An aspartate on a loop of the target, held through both its charge and its backbone, was the most distinctive residue of this binding site. The target was a DUF3143 domain-containing protein from Synechococcales, possibly just one domain of it, and the binder was a 119-residue nanobody.

Target sequence: MTFSGSLEELSALVQQLGLPCHWEHKGAFELCVFDDGVSNLKLNWWPETGALRLVGDPEQRVDVERRLAELLAG

Starting nanobody: QVQLQESGGGLVQAGGSLRLSCAASGITISTHSMAWYRQTPGKQRERIAIIWKDGGTLYVDSVKGRFTISRDDAKNTMYLQMNSLIPEDTAVYYCNLIVVSRGTTERFWGRGTQVTVSS

In silico complex, binder last:
Amino acid sequence: MTFSGSLEELSALVQQLGLPCHWEHKGAFELCVFDDGVSNLKLNWWPETGALRLVGDPEQRVDVERRLAELLAG
Amino acid sequence: QVQLQESGGGLVQAGGSLRLSCAASGITISTHSMAWYRQTPGKQRERIAIIWKDGGTLYVDSVKGRFTISRDDAKNTMYLQMNSLIPEDTAVYYCNLIVVSRGTTERFWGRGTQVTVSS
């Protein structure tokens, strides 16, 4: 999964997921940490390649990844 | 002024059903996402279901197949149908309205309604 754009644009899409989150800068990538009490999800974004990777609880990850793909396509 | 009011909680035996309602005033819910959270004493609130403005939904695995989130835009009310209840579902249930604007998110909360599932 990839995203080509700014962190501001990506953050706006991610906010449409409706999950509480905050962003942290990690040098080579940006990290969104979700805090919904259950999912333990994190989203990694590498601006140079546009790569997006969602990590965390497999069952929640599949559903959230599907929705994020819809938002990216829309 | 945005207000959310939950109702429909109470005591029910295991295997039973309840329907929770969240009536909203001061804002139209059809243009926003909404969620149900629950909390047991001493623990963080956990998101159990979301309904997005387009009608898509997300559930935590522990309630999938048992709980159904829905809304009635004409009544400006969100619902949670809870079936096959188990004692582990005992919690205070909170309605959450999610307003996303210009890369910021504002959240409004109801006061909560207690659900107690007896064994």

All structures here were computed, and every change in binding is a model's prediction about the interface, not a measurement. Residues are numbered sequentially along each chain, not by an antibody scheme.

That aspartate, Asp36, formed a salt bridge and a backbone hydrogen bond with Arg47 of the nanobody's framework. CDR2 lay against the target's Leu17, Leu19 and the helix running from Gln60 to Arg67, while CDR3 reached Gln15, Gly18 and Pro20. Each candidate was made from the baseline, the best design up to that point, and compared with it.

W52E, in CDR2, underperformed the starting design by a wide margin in silico. The nanobody's Trp52 had hydrogen-bonded to the backbone of the target's Leu17 and rested against Leu17 and Arg67. With glutamate, the model found no reliable binding pose. Pairing with Arg67 might seem attractive, but glutamate lacks both the broad ring and the hydrogen-bond donor that probably made tryptophan fit.

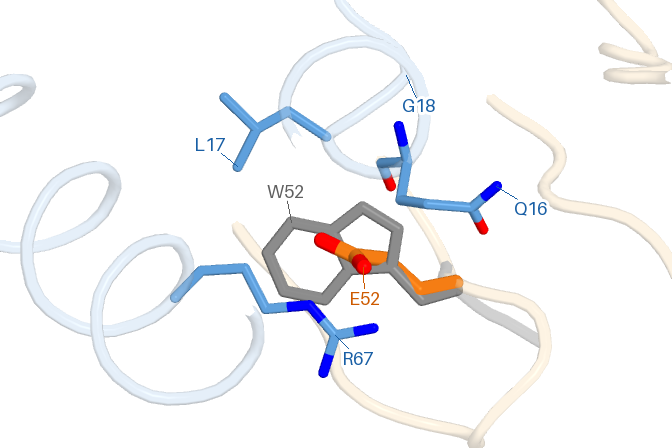
W52E overlaid on the earlier pose, with the old side chain gray, the new one orange, and target residues Gln16, Leu17, Gly18 and Arg67 blue. The close-ups each come from a single predicted structure, whose polar contacts are dashed; the description keeps to bonds found in a majority of the models.

R102G and R107H, made together in CDR3, outperformed the baseline in silico, and both were carried forward. Position 102 had no stable target contact before or after. His107 stayed against the target's Pro20 but gave up the arginine's hydrogen bond to the Gly18 backbone. In the framework, Tyr37 gained contact with the target's Asp36 and Arg47 with Val38, while in CDR2 Trp52 stopped packing against Leu17. A histidine ring can sit well on proline, but neither edit can be credited alone.

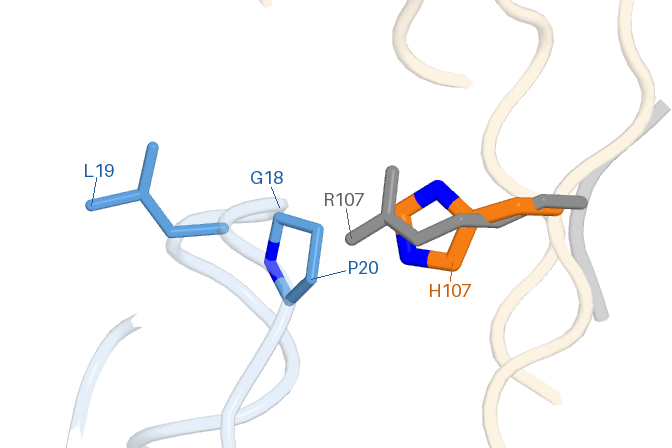
R107H beside the target's Gly18, Leu19 and Pro20.

The CDR3 edit T104E underperformed in silico and was dropped. Glutamate kept the threonine's backbone hydrogen bond to the target's Gln15, though the nanobody's Arg47 lost touch with Val38. The added negative charge may have been unwelcome on an already acidic target.

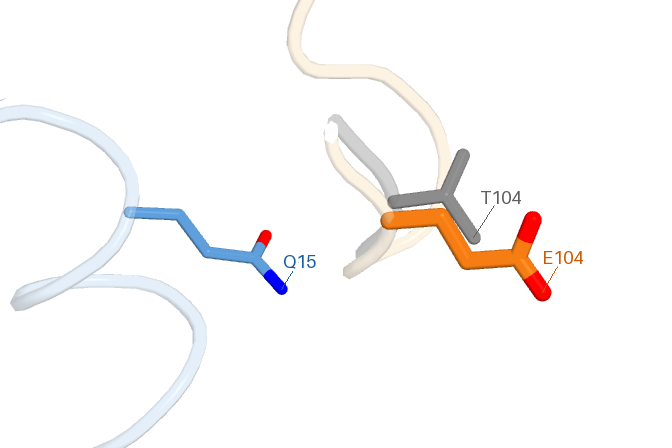
T104E next to the target's Gln15.

With Y59P, in CDR2, the candidate outperformed the baseline in silico and replaced it. The backbone hydrogen bond to the target's Gln60 survived the change from tyrosine to proline. The nanobody's Ile50 gained contact with Gly18 and Leu58 with Val64, although Arg47 left Val38 and Asp61 moved near the like-charged Asp57. Proline restricts the backbone, so it may have steadied this stretch in a shape that suited the target.

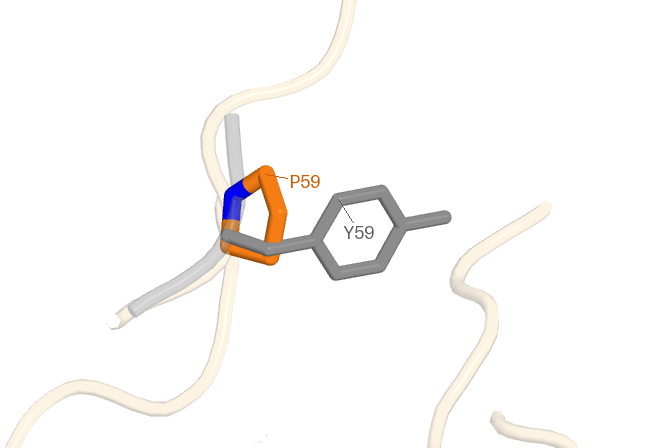
Y59P, with no target residue near enough to be drawn.

G102S, in CDR3, performed about level with the baseline in silico and was not kept. Glycine had only grazed the target's Gln15, and serine found no lasting partner. The nanobody's Thr105 lost its hydrogen bond to Gln15, at no evident cost.

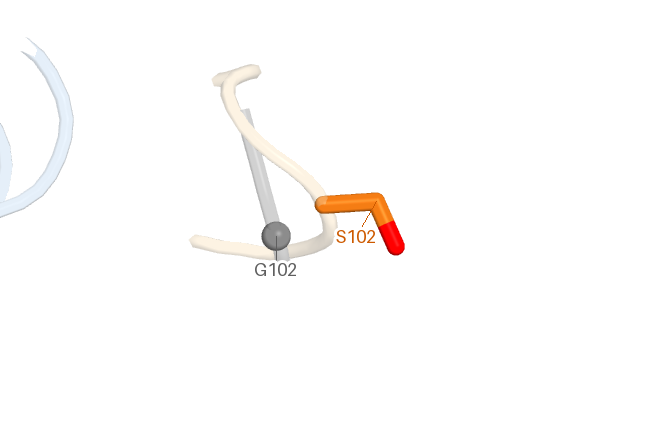
G102S, with no target residue within drawing range.

T105S, further along CDR3, outperformed in silico and became part of the baseline. Serine retained the threonine's hydrogen bond to the target's Gln15 and also packed against it. The nanobody's Val100 picked up Gln16, and the backbone hydrogen bond from Gly103 moved from Gln15 to Ser11, while Leu58 let go of Val64. Removing a methyl group while keeping the hydroxyl plausibly let the loop settle closer to this helix.

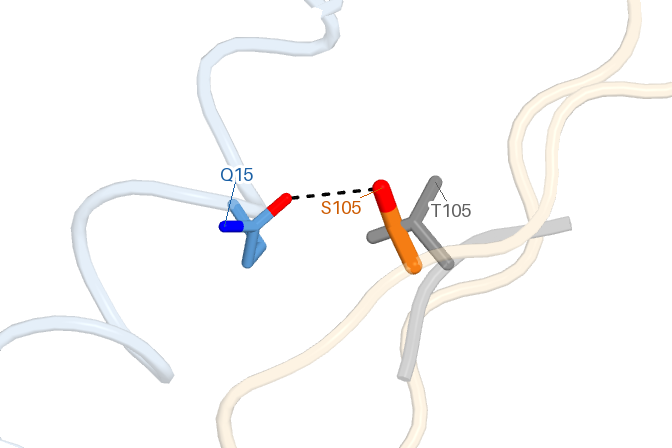
T105S alongside the target's Gln15.

The CDR2 edit L58I underperformed heavily in silico. Isoleucine lay against the target's Asp63 just as leucine had, but the nanobody's Ile50 lost its hydrophobic contact with Leu19. The two side chains differ only in where they branch, which suggests that shape mattered here and that a branch beside the backbone disturbed neighbouring packing.

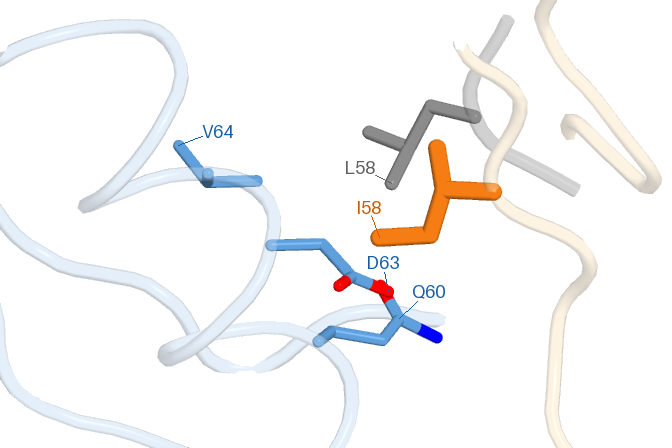
L58I facing the target's Gln60, Asp63 and Val64.

H107Q, in CDR3, also underperformed sharply in silico. Glutamine still touched the target's Pro20, yet contacts gave way elsewhere: the nanobody's Ile50 parted from Gly18, Lys64 lost its salt bridge to Asp63, and Gly103 lost its hydrogen bond to Ser11. The histidine ring may have positioned the binder in a way that a flexible amide could not.

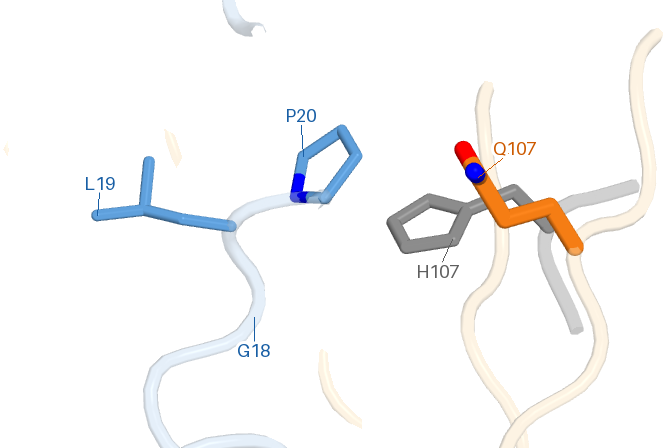
H107Q near the target's Gly18, Leu19 and Pro20.

For I98N, in CDR3, performance in silico was essentially unchanged, and isoleucine stayed. Asparagine preserved the contact with the target's Gly18 and added a hydrogen bond to the Gln15 backbone. The nanobody's Glu46 lost contact with Gly37, and Asp61 drew away from Asp57. A new hydrogen bond need not be a net gain, since polar groups must shed water to form it.

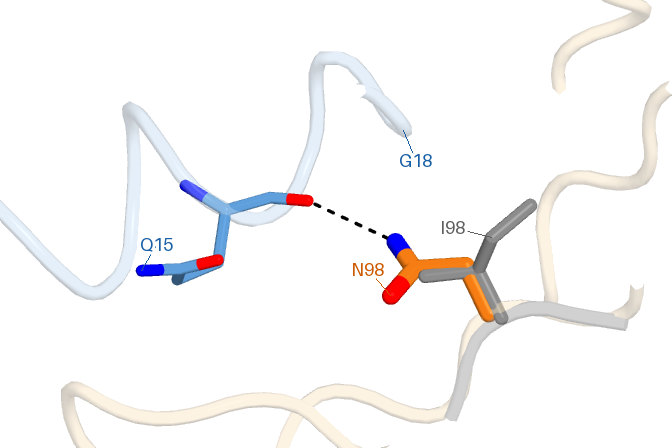
I98N with the target's Gln15 and Gly18.

S33Y, in CDR1, produced a candidate that underperformed markedly in silico. Serine had merely brushed the target's Gln16, whereas tyrosine packed against it. Leu58 and Gly103 of the nanobody regained their earlier partners, Val64 and Gln15, but CDR3 lost the packing of Ile98 on Gly18, Val100 on Gln16 and Ser105 on Gln15. The large ring probably won its contact by crowding that loop aside.

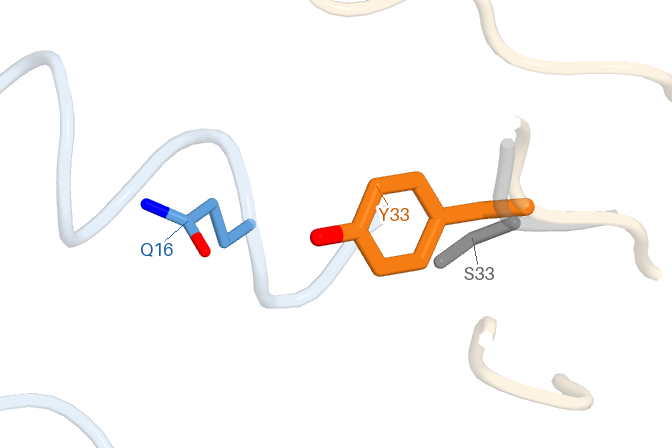
S33Y against the target's Gln16.

T104Y matched the baseline in silico and was set aside. Threonine by now made only a glancing contact with the target's Gln15, and tyrosine did no more, suggesting that the side chain pointed mostly into solvent.

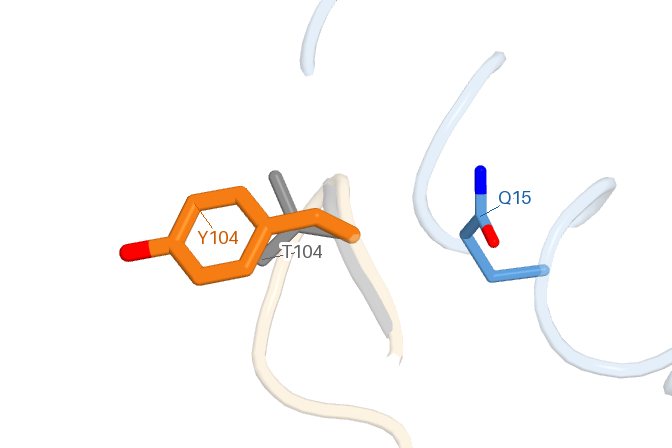
T104Y by the target's Gln15.

In silico, H107T underperformed severely. Histidine had rested on the target's Pro20, and with threonine no dependable pose emerged. A short, branched side chain presumably could not cover the proline as the ring had.

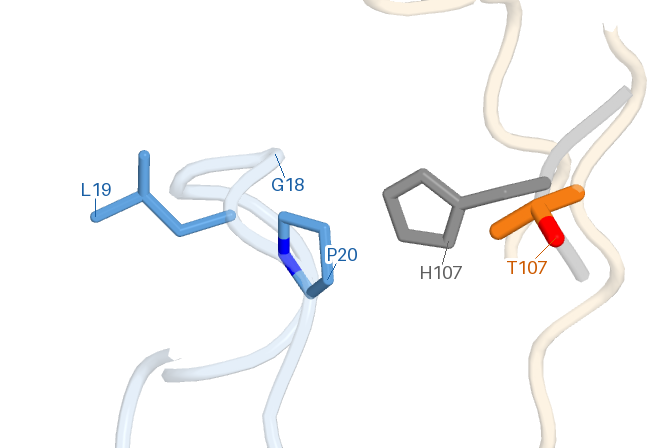
H107T superimposed on the earlier pose, with the target's Gly18, Leu19 and Pro20.

G102D greatly underperformed the baseline in silico. Glycine had lightly touched the target's Ala12, and aspartate made no consistent contact, so the contacts do not explain the drop. Because serine had been tolerated here, negative charge is a likelier cause than the loss of glycine itself.

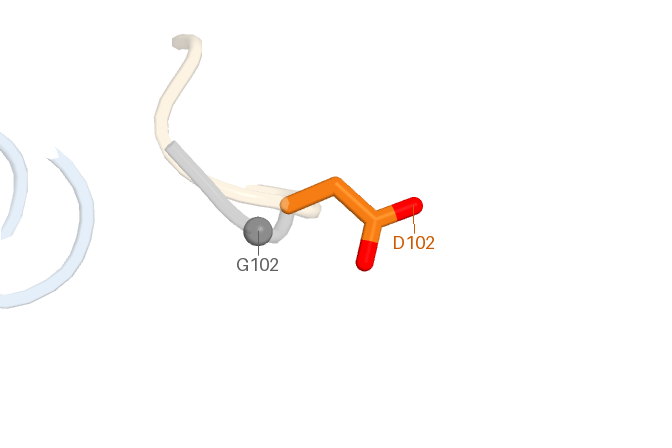
G102D, with no target residue close enough to show.

The candidate carrying L58D underperformed by a long way in silico. Leucine had packed against the target's Asp63, and with aspartate the model could not place the nanobody with confidence. The edit removed a hydrophobic surface and probably set two negative charges side by side.

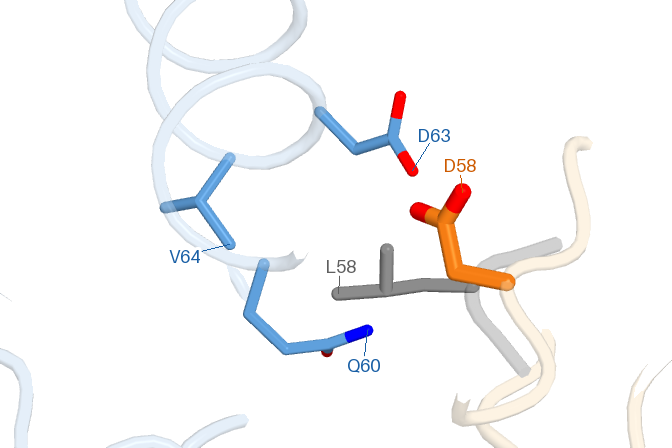
L58D mapped onto the earlier pose, with the target's Gln60, Asp63 and Val64.

T104L made no real difference in silico, so threonine remained. Leucine, like threonine, only skimmed the target's Gln15, apparently finding no hydrophobic patch to cover.

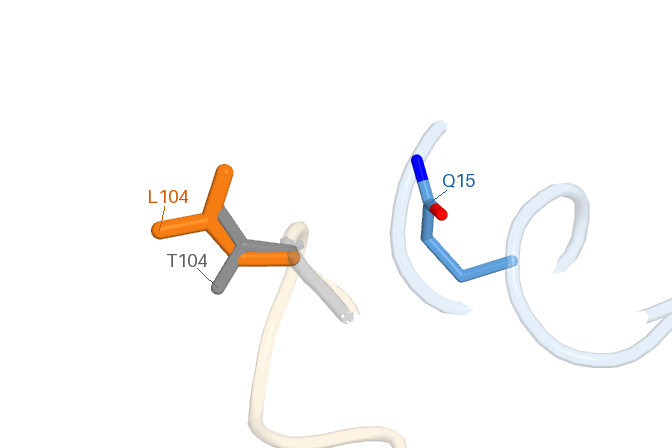
T104L close to the target's Gln15.

L58Y underperformed substantially in silico. The leucine's contact with the target's Asp63 gave way to an uncertain pose. Tyrosine is largely hydrophobic too, but its ring may have been too bulky for the space beside this helix.

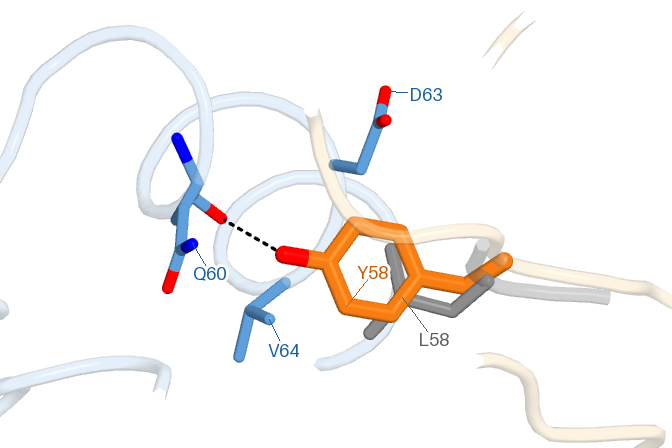
L58Y with the target's Gln60, Asp63 and Val64.

L58Q likewise underperformed steeply in silico. Where leucine had lain on the target's Asp63, glutamine yielded no trustworthy pose. It is uncharged and of roughly similar size, so the position seems to have needed leucine's nonpolar character as well as its shape.

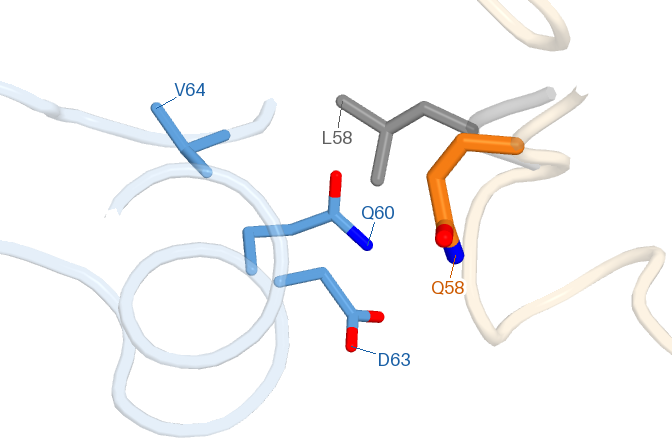
L58Q placed on the earlier pose, by the target's Gln60, Asp63 and Val64.

T104H ran even with the baseline in silico and was not adopted. Histidine made the same faint contact with the target's Gln15 as threonine. Of the replacements tried at this position, only the negatively charged one had lowered predicted binding.

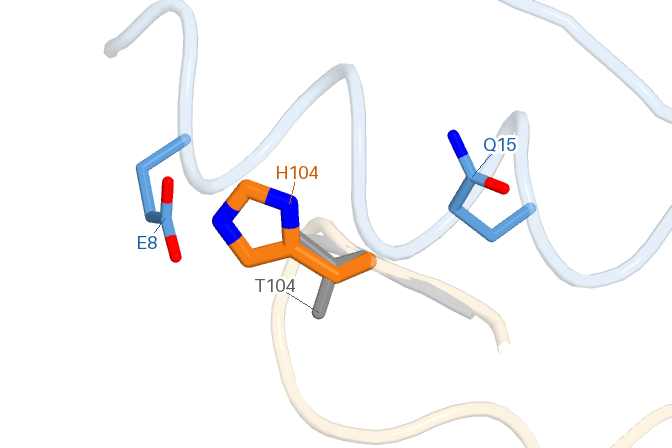
T104H near the target's Glu8 and Gln15.

The best design overall carried Y59P, R102G, T105S and R107H. It far outperformed the starting nanobody in silico, and its interface was predicted with confidence.

Final nanobody: QVQLQESGGGLVQAGGSLRLSCAASGITISTHSMAWYRQTPGKQRERIAIIWKDGGTLPVDSVKGRFTISRDDAKNTMYLQMNSLIPEDTAVYYCNLIVVSGGTSEHFWGRGTQVTVSS

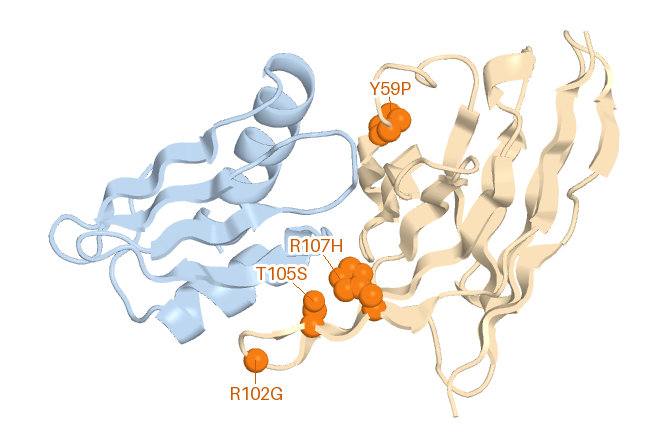
The whole final complex, with the target pale blue, the nanobody pale orange, and the side chains that differ from the start as orange spheres.

The predictions favored a binder that met this target with its framework as well as its loops. In the final model, the nanobody's Arg47 gripped Asp36, with Tyr37, Gln44, Glu46 and Val60 also lining the target's loop from Asp35 to Val38. The nanobody's Asp54 and Lys64 formed salt bridges with Arg67 and Asp63, and Ile50 covered Gly18 and Leu19. These positions were never edited, so their importance is inferred from contacts alone.

Among the edited positions, the model preferred tryptophan at 52, against the target's Arg67 and the Leu17 backbone, and specifically leucine at 58, against Asp63, followed by a rigid proline at 59. In CDR3 it favored a small hydroxyl-bearing serine at 105 for Gln15, and histidine over glutamine or threonine at 107 for Pro20. Position 98 accepted isoleucine or asparagine, 102 glycine or serine, and 104 a range of uncharged side chains. The predictions argued against bulk at 33, against every replacement tried for Leu58, and against new negative charge at 52, 58, 102 or 104.